Biochemist: How does a binder grip a helical surface where leucines, methionines and a valine lie among so many charged side chains? That is the problem posed by this DUF1845 domain-containing protein from Vibrio nigripulchritudo.

The target sequence is: MIMKLRSKRLIQLWDCTTNPSFTKKKRKPVDGSFIYSSLFSVVAYSTQKEITLVTKLAKEMTERLGDMTREKRDHIKNVHERFLSDIDTTELNPFRAAPYVELEIQHKKMTPVNALLIKIFVACDDYFLSLQKARRNGEISEKEQQEKRVEMLRYLERYMSEINERCIRFHKVRKEARNMK

The starting 69-residue minibinder is: SVEEKINAMEDKLWDDFERKLEAIFKKAKKKGLSSKELSKELRKLFKEFEKALDAFQKKAAKMKREARQ

This is the structural model for those sequences.
Amino acid sequence: MIMKLRSKRLIQLWDCTTNPSFTKKKRKPVDGSFIYSSLFSVVAYSTQKEITLVTKLAKEMTERLGDMTREKRDHIKNVHERFLSDIDTTELNPFRAAPYVELEIQHKKMTPVNALLIKIFVACDDYFLSLQKARRNGEISEKEQQEKRVEMLRYLERYMSEINERCIRFHKVRKEARNMK
Amino acid sequence: SVEEKINAMEDKLWDDFERKLEAIFKKAKKKGLSSKELSKELRKLFKEFEKALDAFQKKAAKMKREARQ
Repeated sequence: MIMKLRSKRLIQLWDCTTNPSFTKKKRKPVDGSFIYSSLFSVVAYSTQKEITLVTKLAKEMTERLGDMTREKRDHIKNVHERFLSDIDTTELNPFRAAPYVELEIQHKKMTPVNALLIKIFVACDDYFLSLQKARRNGEISEKEQQEKRVEMLRYLERYMSEINERCIRFHKVRKEARNMK
Repeated sequence: SVEEKINAMEDKLWDDFERKLEAIFKKAKKKGLSSKELSKELRKLFKEFEKALDAFQKKAAKMKREARQ
């Protein structure tokens, strides 16, 4: 399965190996691809039939992560919709938008929460294109475009950090439960 | 908001568990607990955590229902 993004910064945030500064010898930054696999791992435990602390925790976390991720997706869409309602969207200054870059998605790891994560990246990408169009057509300044872009990137990065922290906590319990006979 | 309160309750659940887990490992190192003794302490904590998780789930579900009216 393919996810398509135009924003260089979002592409790098999804797959850190696309960053020119990436080096294999450093600890890999947490990126969207890593979180995608971490989410799948939690969801996979939530579907096991055995009733244990680990499977109970996975079920609770899957519900909570789903609620959080839907809230973030809705917020991003609301920010975009409110922005568009505040400007004249007429395009008089033509430009060639950056081409899509294709990012391969492990489809067998697709779950409802994973699908929402992809929708979040796509929603951010769509918002950034609208900001660029508005700037080129005089509705906002370059400074306003950059400020709104940075604000959205920080929002996305906080969300990713929160997911990662929750997944780390889950795996700590799972590892300790495994180490106990 | 309701979601913020539930998130705070969940954070406390995790913070309490992680604090107790760290305390067990510190005790094991300081007193030289055997593998069997350590496992007993961990099982006790995990049972306590499971009960706390069940209570959290029930309370969170009640809070969500009451917020919907």

Structural biologist: It lays two helices against the site, mixing nonpolar packing with salt bridges. Every structure and binding change we discuss comes from computation, not observation. Each mutant is built on the best design so far, the incumbent, and compared with it.

Biochemist: Is E10D in the binder harmful or helpful?

Structural biologist: Neither, the prediction says. Glu10, on the first helix, forms salt bridges with the target's Arg64 and Arg166. The shorter aspartate keeps only Arg166, so the Arg64 bridge seems dispensable. The starting design stays.

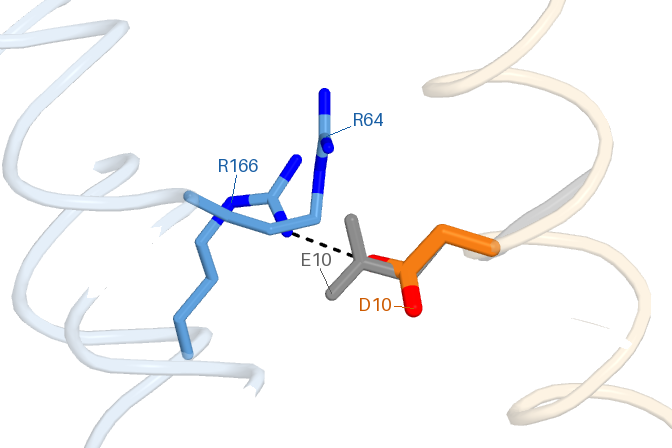
E10D beside target Arg64 and Arg166, with the old side chain gray, the new one orange and target residues blue. In every panel, a dashed line is a polar contact in that particular model; the text counts only contacts that most of the models share.

Biochemist: Would E10F help or hurt the interaction with the target?

Structural biologist: Help, by a large predicted margin. Phe10 gives up both salt bridges and packs against the target's Leu57, Glu60, Met61 and Arg64. I infer that covering this partly nonpolar patch is worth more than pairing charges beside it. This becomes the incumbent.

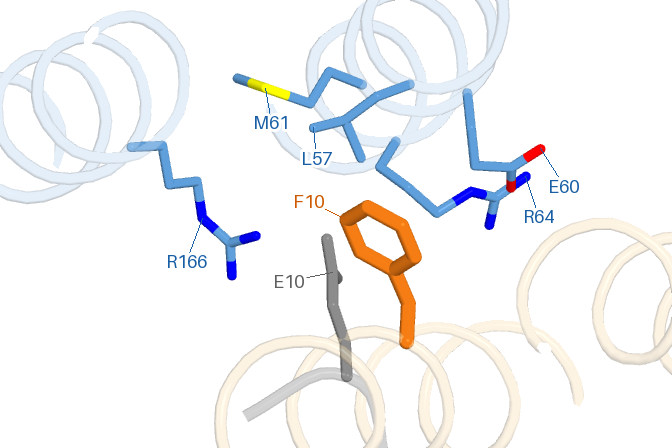
E10F with target Leu57, Glu60, Met61, Arg64 and Arg166.

Biochemist: Would ordering D15W, L53Y and D54Q together give me a better binder than I have now?

Structural biologist: No, a far worse one is predicted. In the incumbent, Asp15 pairs with target Arg169. On the second helix, Asp54 pairs with target Lys56, and the binder's Leu53 rests against target Lys56, Leu57 and Glu60. The mutant cannot be placed reliably on the target, so I can't describe new contacts or blame one substitution.

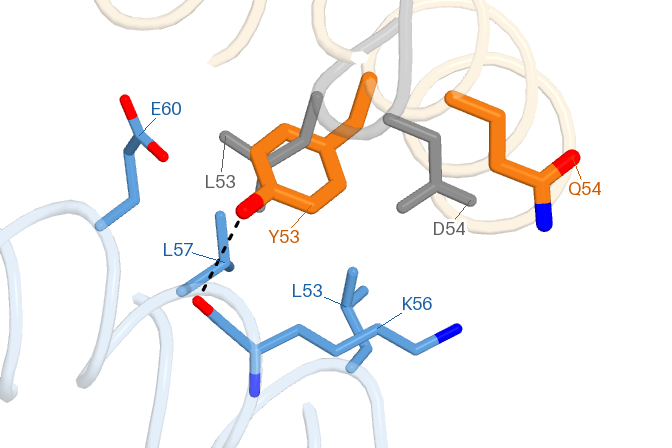
L53Y and D54Q with target Leu53, Lys56, Leu57 and Glu60.

Biochemist: Is the combination of W14L, F25R and F56H harmful or helpful?

Structural biologist: Helpful in the model, and it is the new incumbent. Trp14 touches the target's Leu57, Met61, Arg169, Phe170 and Val173, while Leu14 keeps only Arg169. However, Arg25 forms a salt bridge with target Glu176, which Phe25 only grazes, and His56 adds a hydrogen bond to its packing on target Glu60. Better partners for those glutamates may explain the gain, but no substitution is isolated.

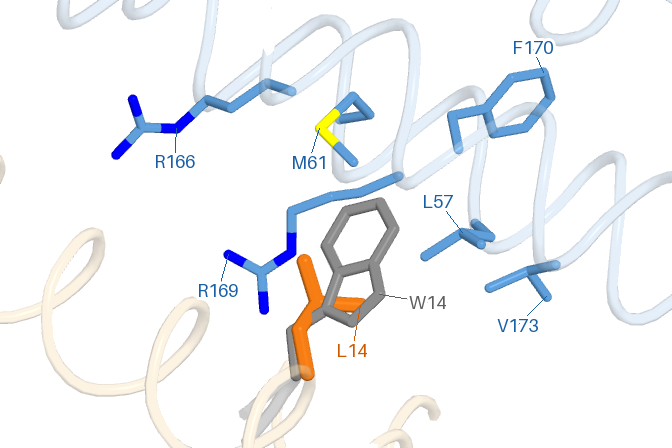
W14L with target Leu57, Met61, Arg166, Arg169, Phe170 and Val173.

Biochemist: Would I6D, F17L and E50Y help or hurt?

Structural biologist: Hurt, and badly, by prediction. Ile6 packs against target Arg64; Asp6 bridges to it but also sits near the like charge of target Glu60. Leu17 keeps the phenylalanine's contact with target Val173. Tyr50 lies against target Thr52, Leu53 and Lys56, without the glutamate's salt bridge to Lys56. Repulsion and the lost bridge are both suspects.

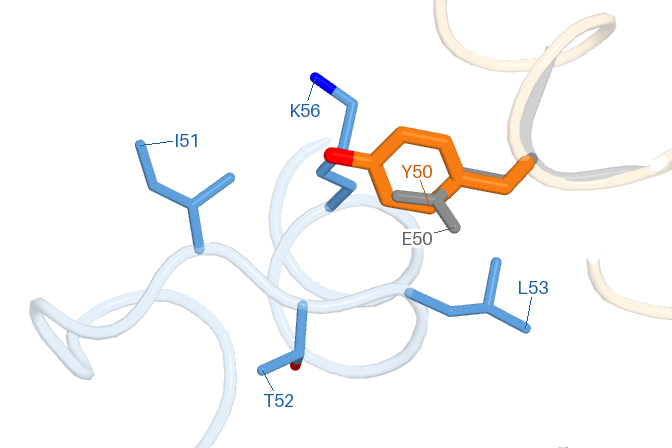
E50Y with target Ile51, Thr52, Leu53 and Lys56.

Biochemist: Would ordering F10Y, E18M and R25A get me a better binder?

Structural biologist: No, expect a much worse one. Tyr10 touches the same residues as Phe10. Met18 trades a salt bridge with target Arg169 for packing on Arg169 and Lys172, and Ala25 cannot reach target Glu176. The lost bridges could matter, as could a hydroxyl near a nonpolar patch, but I can't separate them.

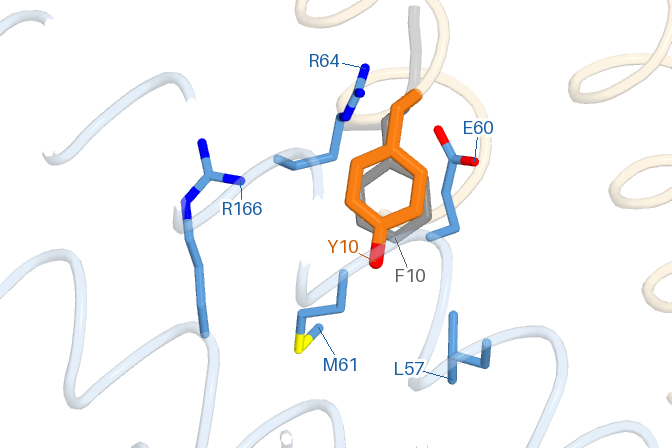
F10Y with target Leu57, Glu60, Met61, Arg64 and Arg166.

Biochemist: Is S39Q harmful or helpful?

Structural biologist: Neither, as computed. Ser39, on the second helix, has no lasting contact with the target, and glutamine only brushes its Asn179 and Met180. That is presumably too little to matter, and the incumbent stands.

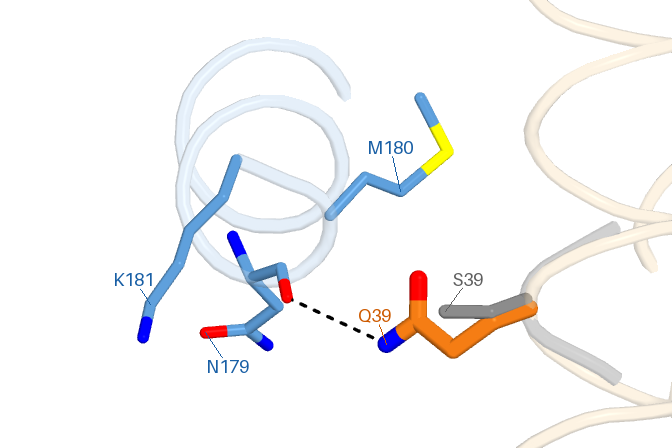
S39Q with target Asn179, Met180 and Lys181.

Biochemist: Would E18L help or hurt?

Structural biologist: Neither, really, in the model, so Glu18 stays. Leucine loses the salt bridge to target Arg169 but lies against Arg169 and Lys172. Those side chains have long hydrocarbon stems, so packing may make up for the charge pair. That makes the lost Glu18 bridge a weaker suspect in the E18M mutant.

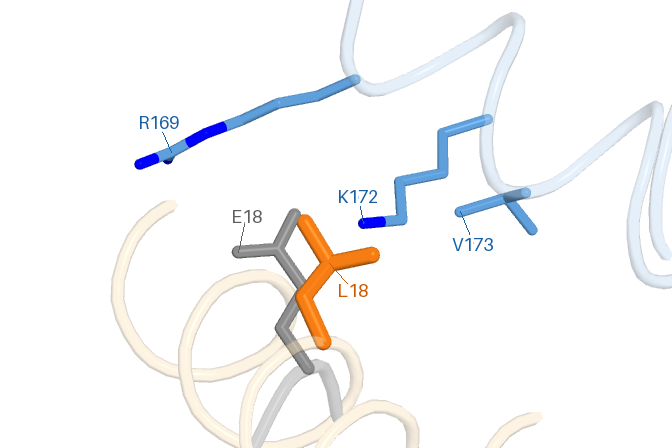
E18L with target Arg169, Lys172 and Val173.

Biochemist: Would ordering E3V give me a better binder?

Structural biologist: No, an equivalent one is predicted. Near the binder's N-terminus, Glu3 touches target Asp67, and valine touches both Asp67 and Glu71. This acidic edge seems to offer a small nonpolar group little, so Glu3 remains.

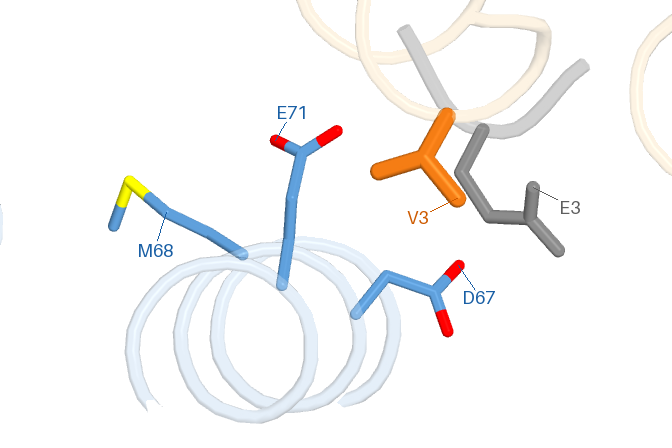
E3V with target Asp67, Met68 and Glu71.

Biochemist: Are D15L, E18D and L21V together harmful or helpful?

Structural biologist: Harmful, according to the prediction. Leu15 loses the aspartate's bridge to target Arg169 and finds no steady replacement. Asp18 keeps its own bridge to Arg169 and adds target Lys172. Val21 scarcely reaches target Glu176, against which Leu21 packs. I suspect the losses at 15 and 21, though neither is tested alone.

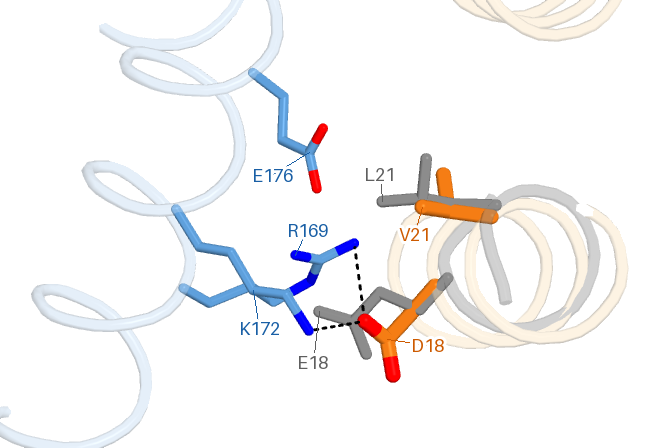
E18D and L21V with target Arg169, Lys172 and Glu176.

Biochemist: Would E18R, R25F and E50Q help or hurt?

Structural biologist: Hurt, with a large predicted drop. Each removes a salt bridge. Arg18 disengages from target Arg169, as one might expect of like charges. Phe25 only skims target Glu176, and Gln50 keeps target Leu53 but loses Lys56. Both mutants lacking Arg25 fare very poorly, which suggests it matters, although both carry other substitutions.

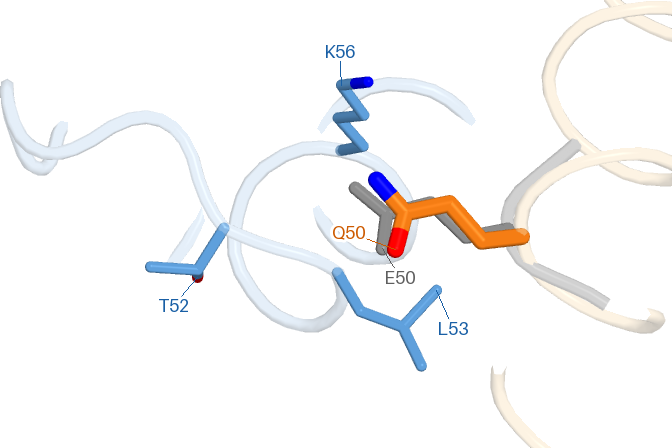
E50Q with target Thr52, Leu53 and Lys56.

Biochemist: Would ordering F46K get me a better binder?

Structural biologist: No, the model rates it about equal. Phe46, on the second helix, packs against the target's Leu53, Glu176, Ala177 and Met180. Lysine retains Leu53 and Met180, probably through its hydrocarbon stem, while the binder's Phe17 picks up target Glu176 and Met180. That may compensate. Phe46 stays.

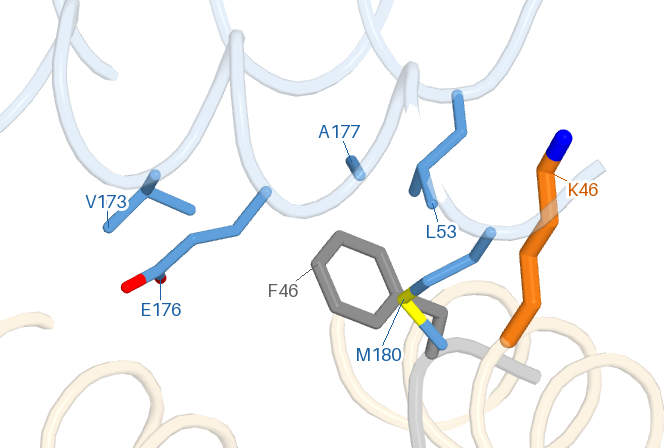
F46K with target Leu53, Val173, Glu176, Ala177 and Met180.

Biochemist: Is D11R harmful or helpful?

Structural biologist: Harmful, as modelled. The incumbent's Asp11 pairs with target Arg166, whereas arginine loses that bridge and hardly touches target Arg169. The binder's Asn7 also shifts its hydrogen bond from target Arg64 to Arg166. A positive charge appears ill suited to this basic stretch.

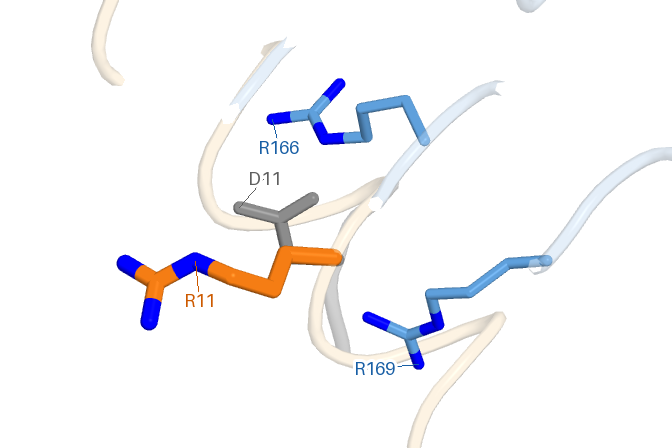
D11R with target Arg166 and Arg169.

Biochemist: Would F10L, F46L and E50M help or hurt?

Structural biologist: Neither, by prediction, so they aren't kept. Leu10 holds target Glu60 and Arg64 but loses Leu57 and Met61. Leu46 keeps the phenylalanine's partners except target Ala177. Met50 packs on target Leu53 and Lys56 without a salt bridge, and the binder's Asp11 gains bonds to target Arg169. Gains could mask losses, but neither ring nor the Glu50 bridge looks indispensable.

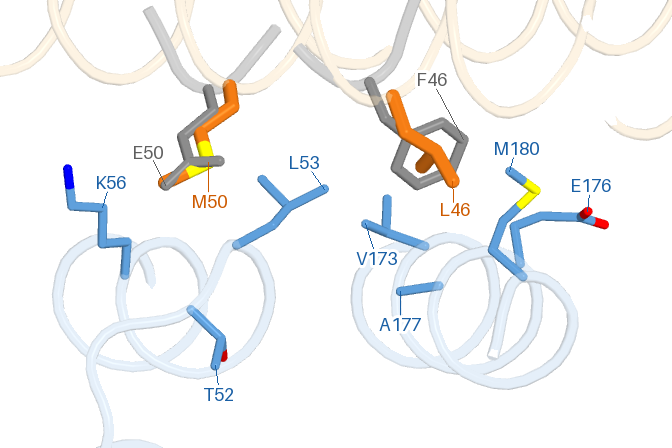
F46L and E50M with target Thr52, Leu53, Lys56, Val173, Glu176, Ala177 and Met180.

Biochemist: Would ordering F17R, R43Y and D54A give me a better binder?

Structural biologist: No, a worse one is expected. Arg17 still packs on target Val173 and adds a bridge to Glu176, but the binder's Leu21 and Phe46 lose contact with that glutamate. Tyr43 only grazes target Met180, which Arg43 rests against, and Ala54 gives up the bridge to target Lys56. The new charge pair apparently cannot offset those losses.

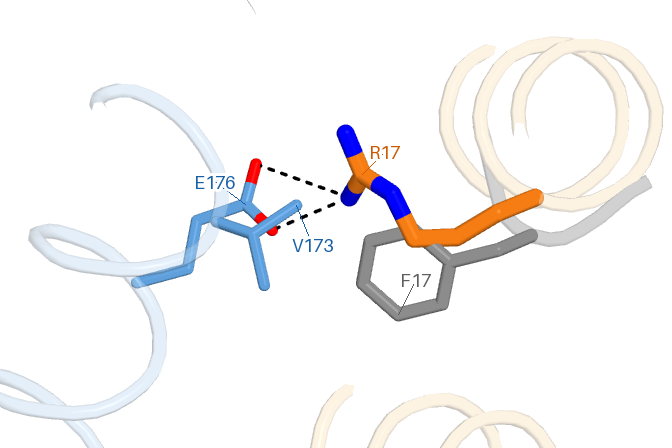
F17R with target Val173 and Glu176.

Biochemist: Is E4T harmful or helpful?

Structural biologist: Neither, the calculation suggests. The binder's Glu4 sits near the like charge of target Glu71, and threonine removes that pairing while making little contact. Repulsion at this edge is probably mild, perhaps because water screens it. Glu4 stays.

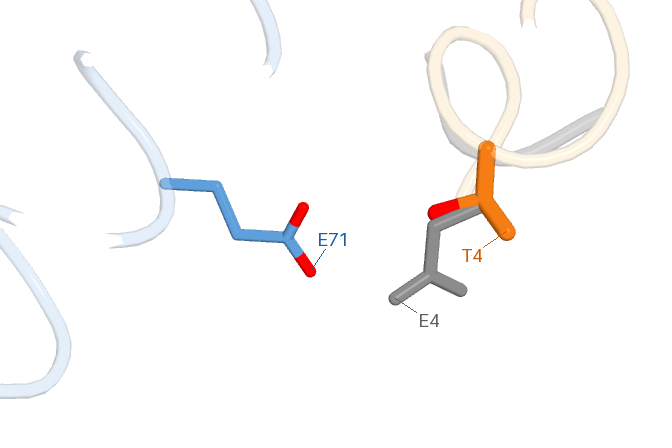
E4T with target Glu71.

Biochemist: Would N7M help or hurt?

Structural biologist: Help, the model predicts. Asn7, on the first helix, hydrogen-bonds to target Arg64. Methionine instead packs against the target's Arg64, Met68 and Arg166. As at position 10, a nonpolar side chain seems to gain more among these arginines than a polar bond provides. This becomes the incumbent.

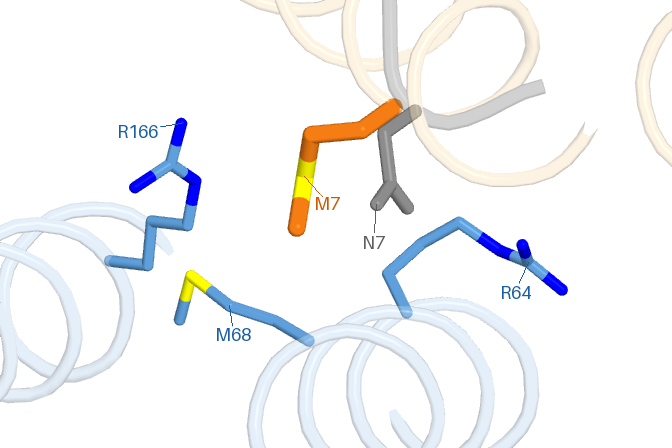
N7M with target Arg64, Met68 and Arg166.

Biochemist: Would ordering D54E get me a better binder?

Structural biologist: No, a comparable one, by prediction. Either acid bridges to target Lys56, whose flexibility probably accommodates both lengths. Asp54 stays.

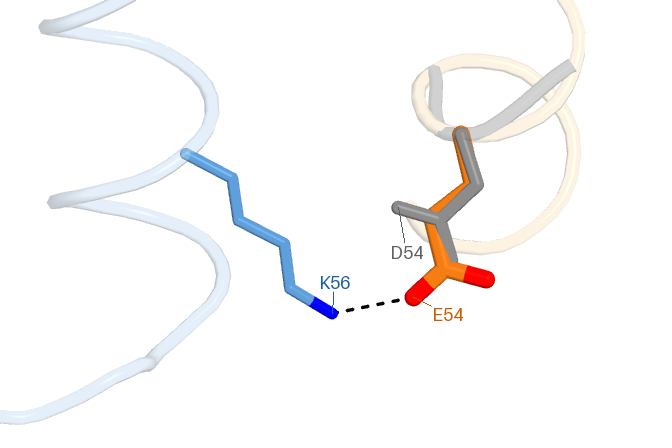
D54E with target Lys56.

Biochemist: Which design is best overall?

Structural biologist: The one carrying N7M, E10F, W14L, F25R and F56H. It has a confidently modelled interface and is predicted to bind far better than the start.

Its sequence is: SVEEKIMAMFDKLLDDFERKLEAIRKKAKKKGLSSKELSKELRKLFKEFEKALDAHQKKAAKMKREARQ

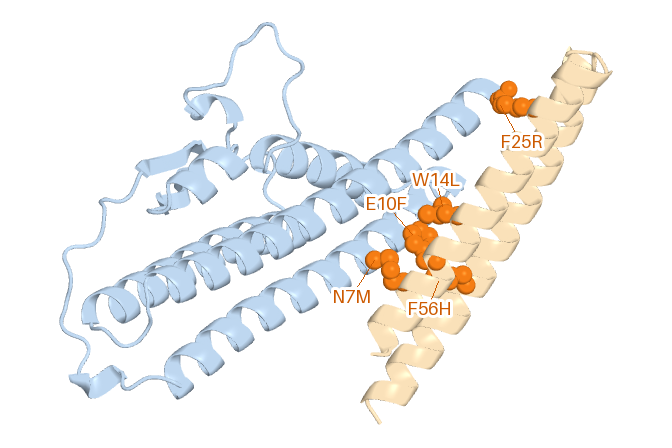
The whole final complex, with the target pale blue, the binder pale orange and side chains that differ from the start as orange spheres.

Biochemist: So what does this target want from a binder?

Structural biologist: The predictions most clearly favor nonpolar side chains at binder positions 7 and 10: methionine reaching target Met68 between Arg64 and Arg166, and phenylalanine covering target Leu57 and Met61. They also favor an acid at 11, facing target Arg166.

With less certainty, since these changed only in groups, they favor arginine at 25 for target Glu176, histidine at 56 for target Glu60 and an acid at 15 for target Arg169. The binder's Ile6, Leu14, Phe17, Leu21 and Leu53 supply further packing. An acid of either length at 54 suits target Lys56. Binder positions 18 and 46 accept either charged or nonpolar residues that keep contact, and 3, 4 and 39 seem indifferent to the substitutions tried.

The predictions argue against a positive charge facing the target's Arg166 and Arg169, and against removing several salt bridges without packing to replace them.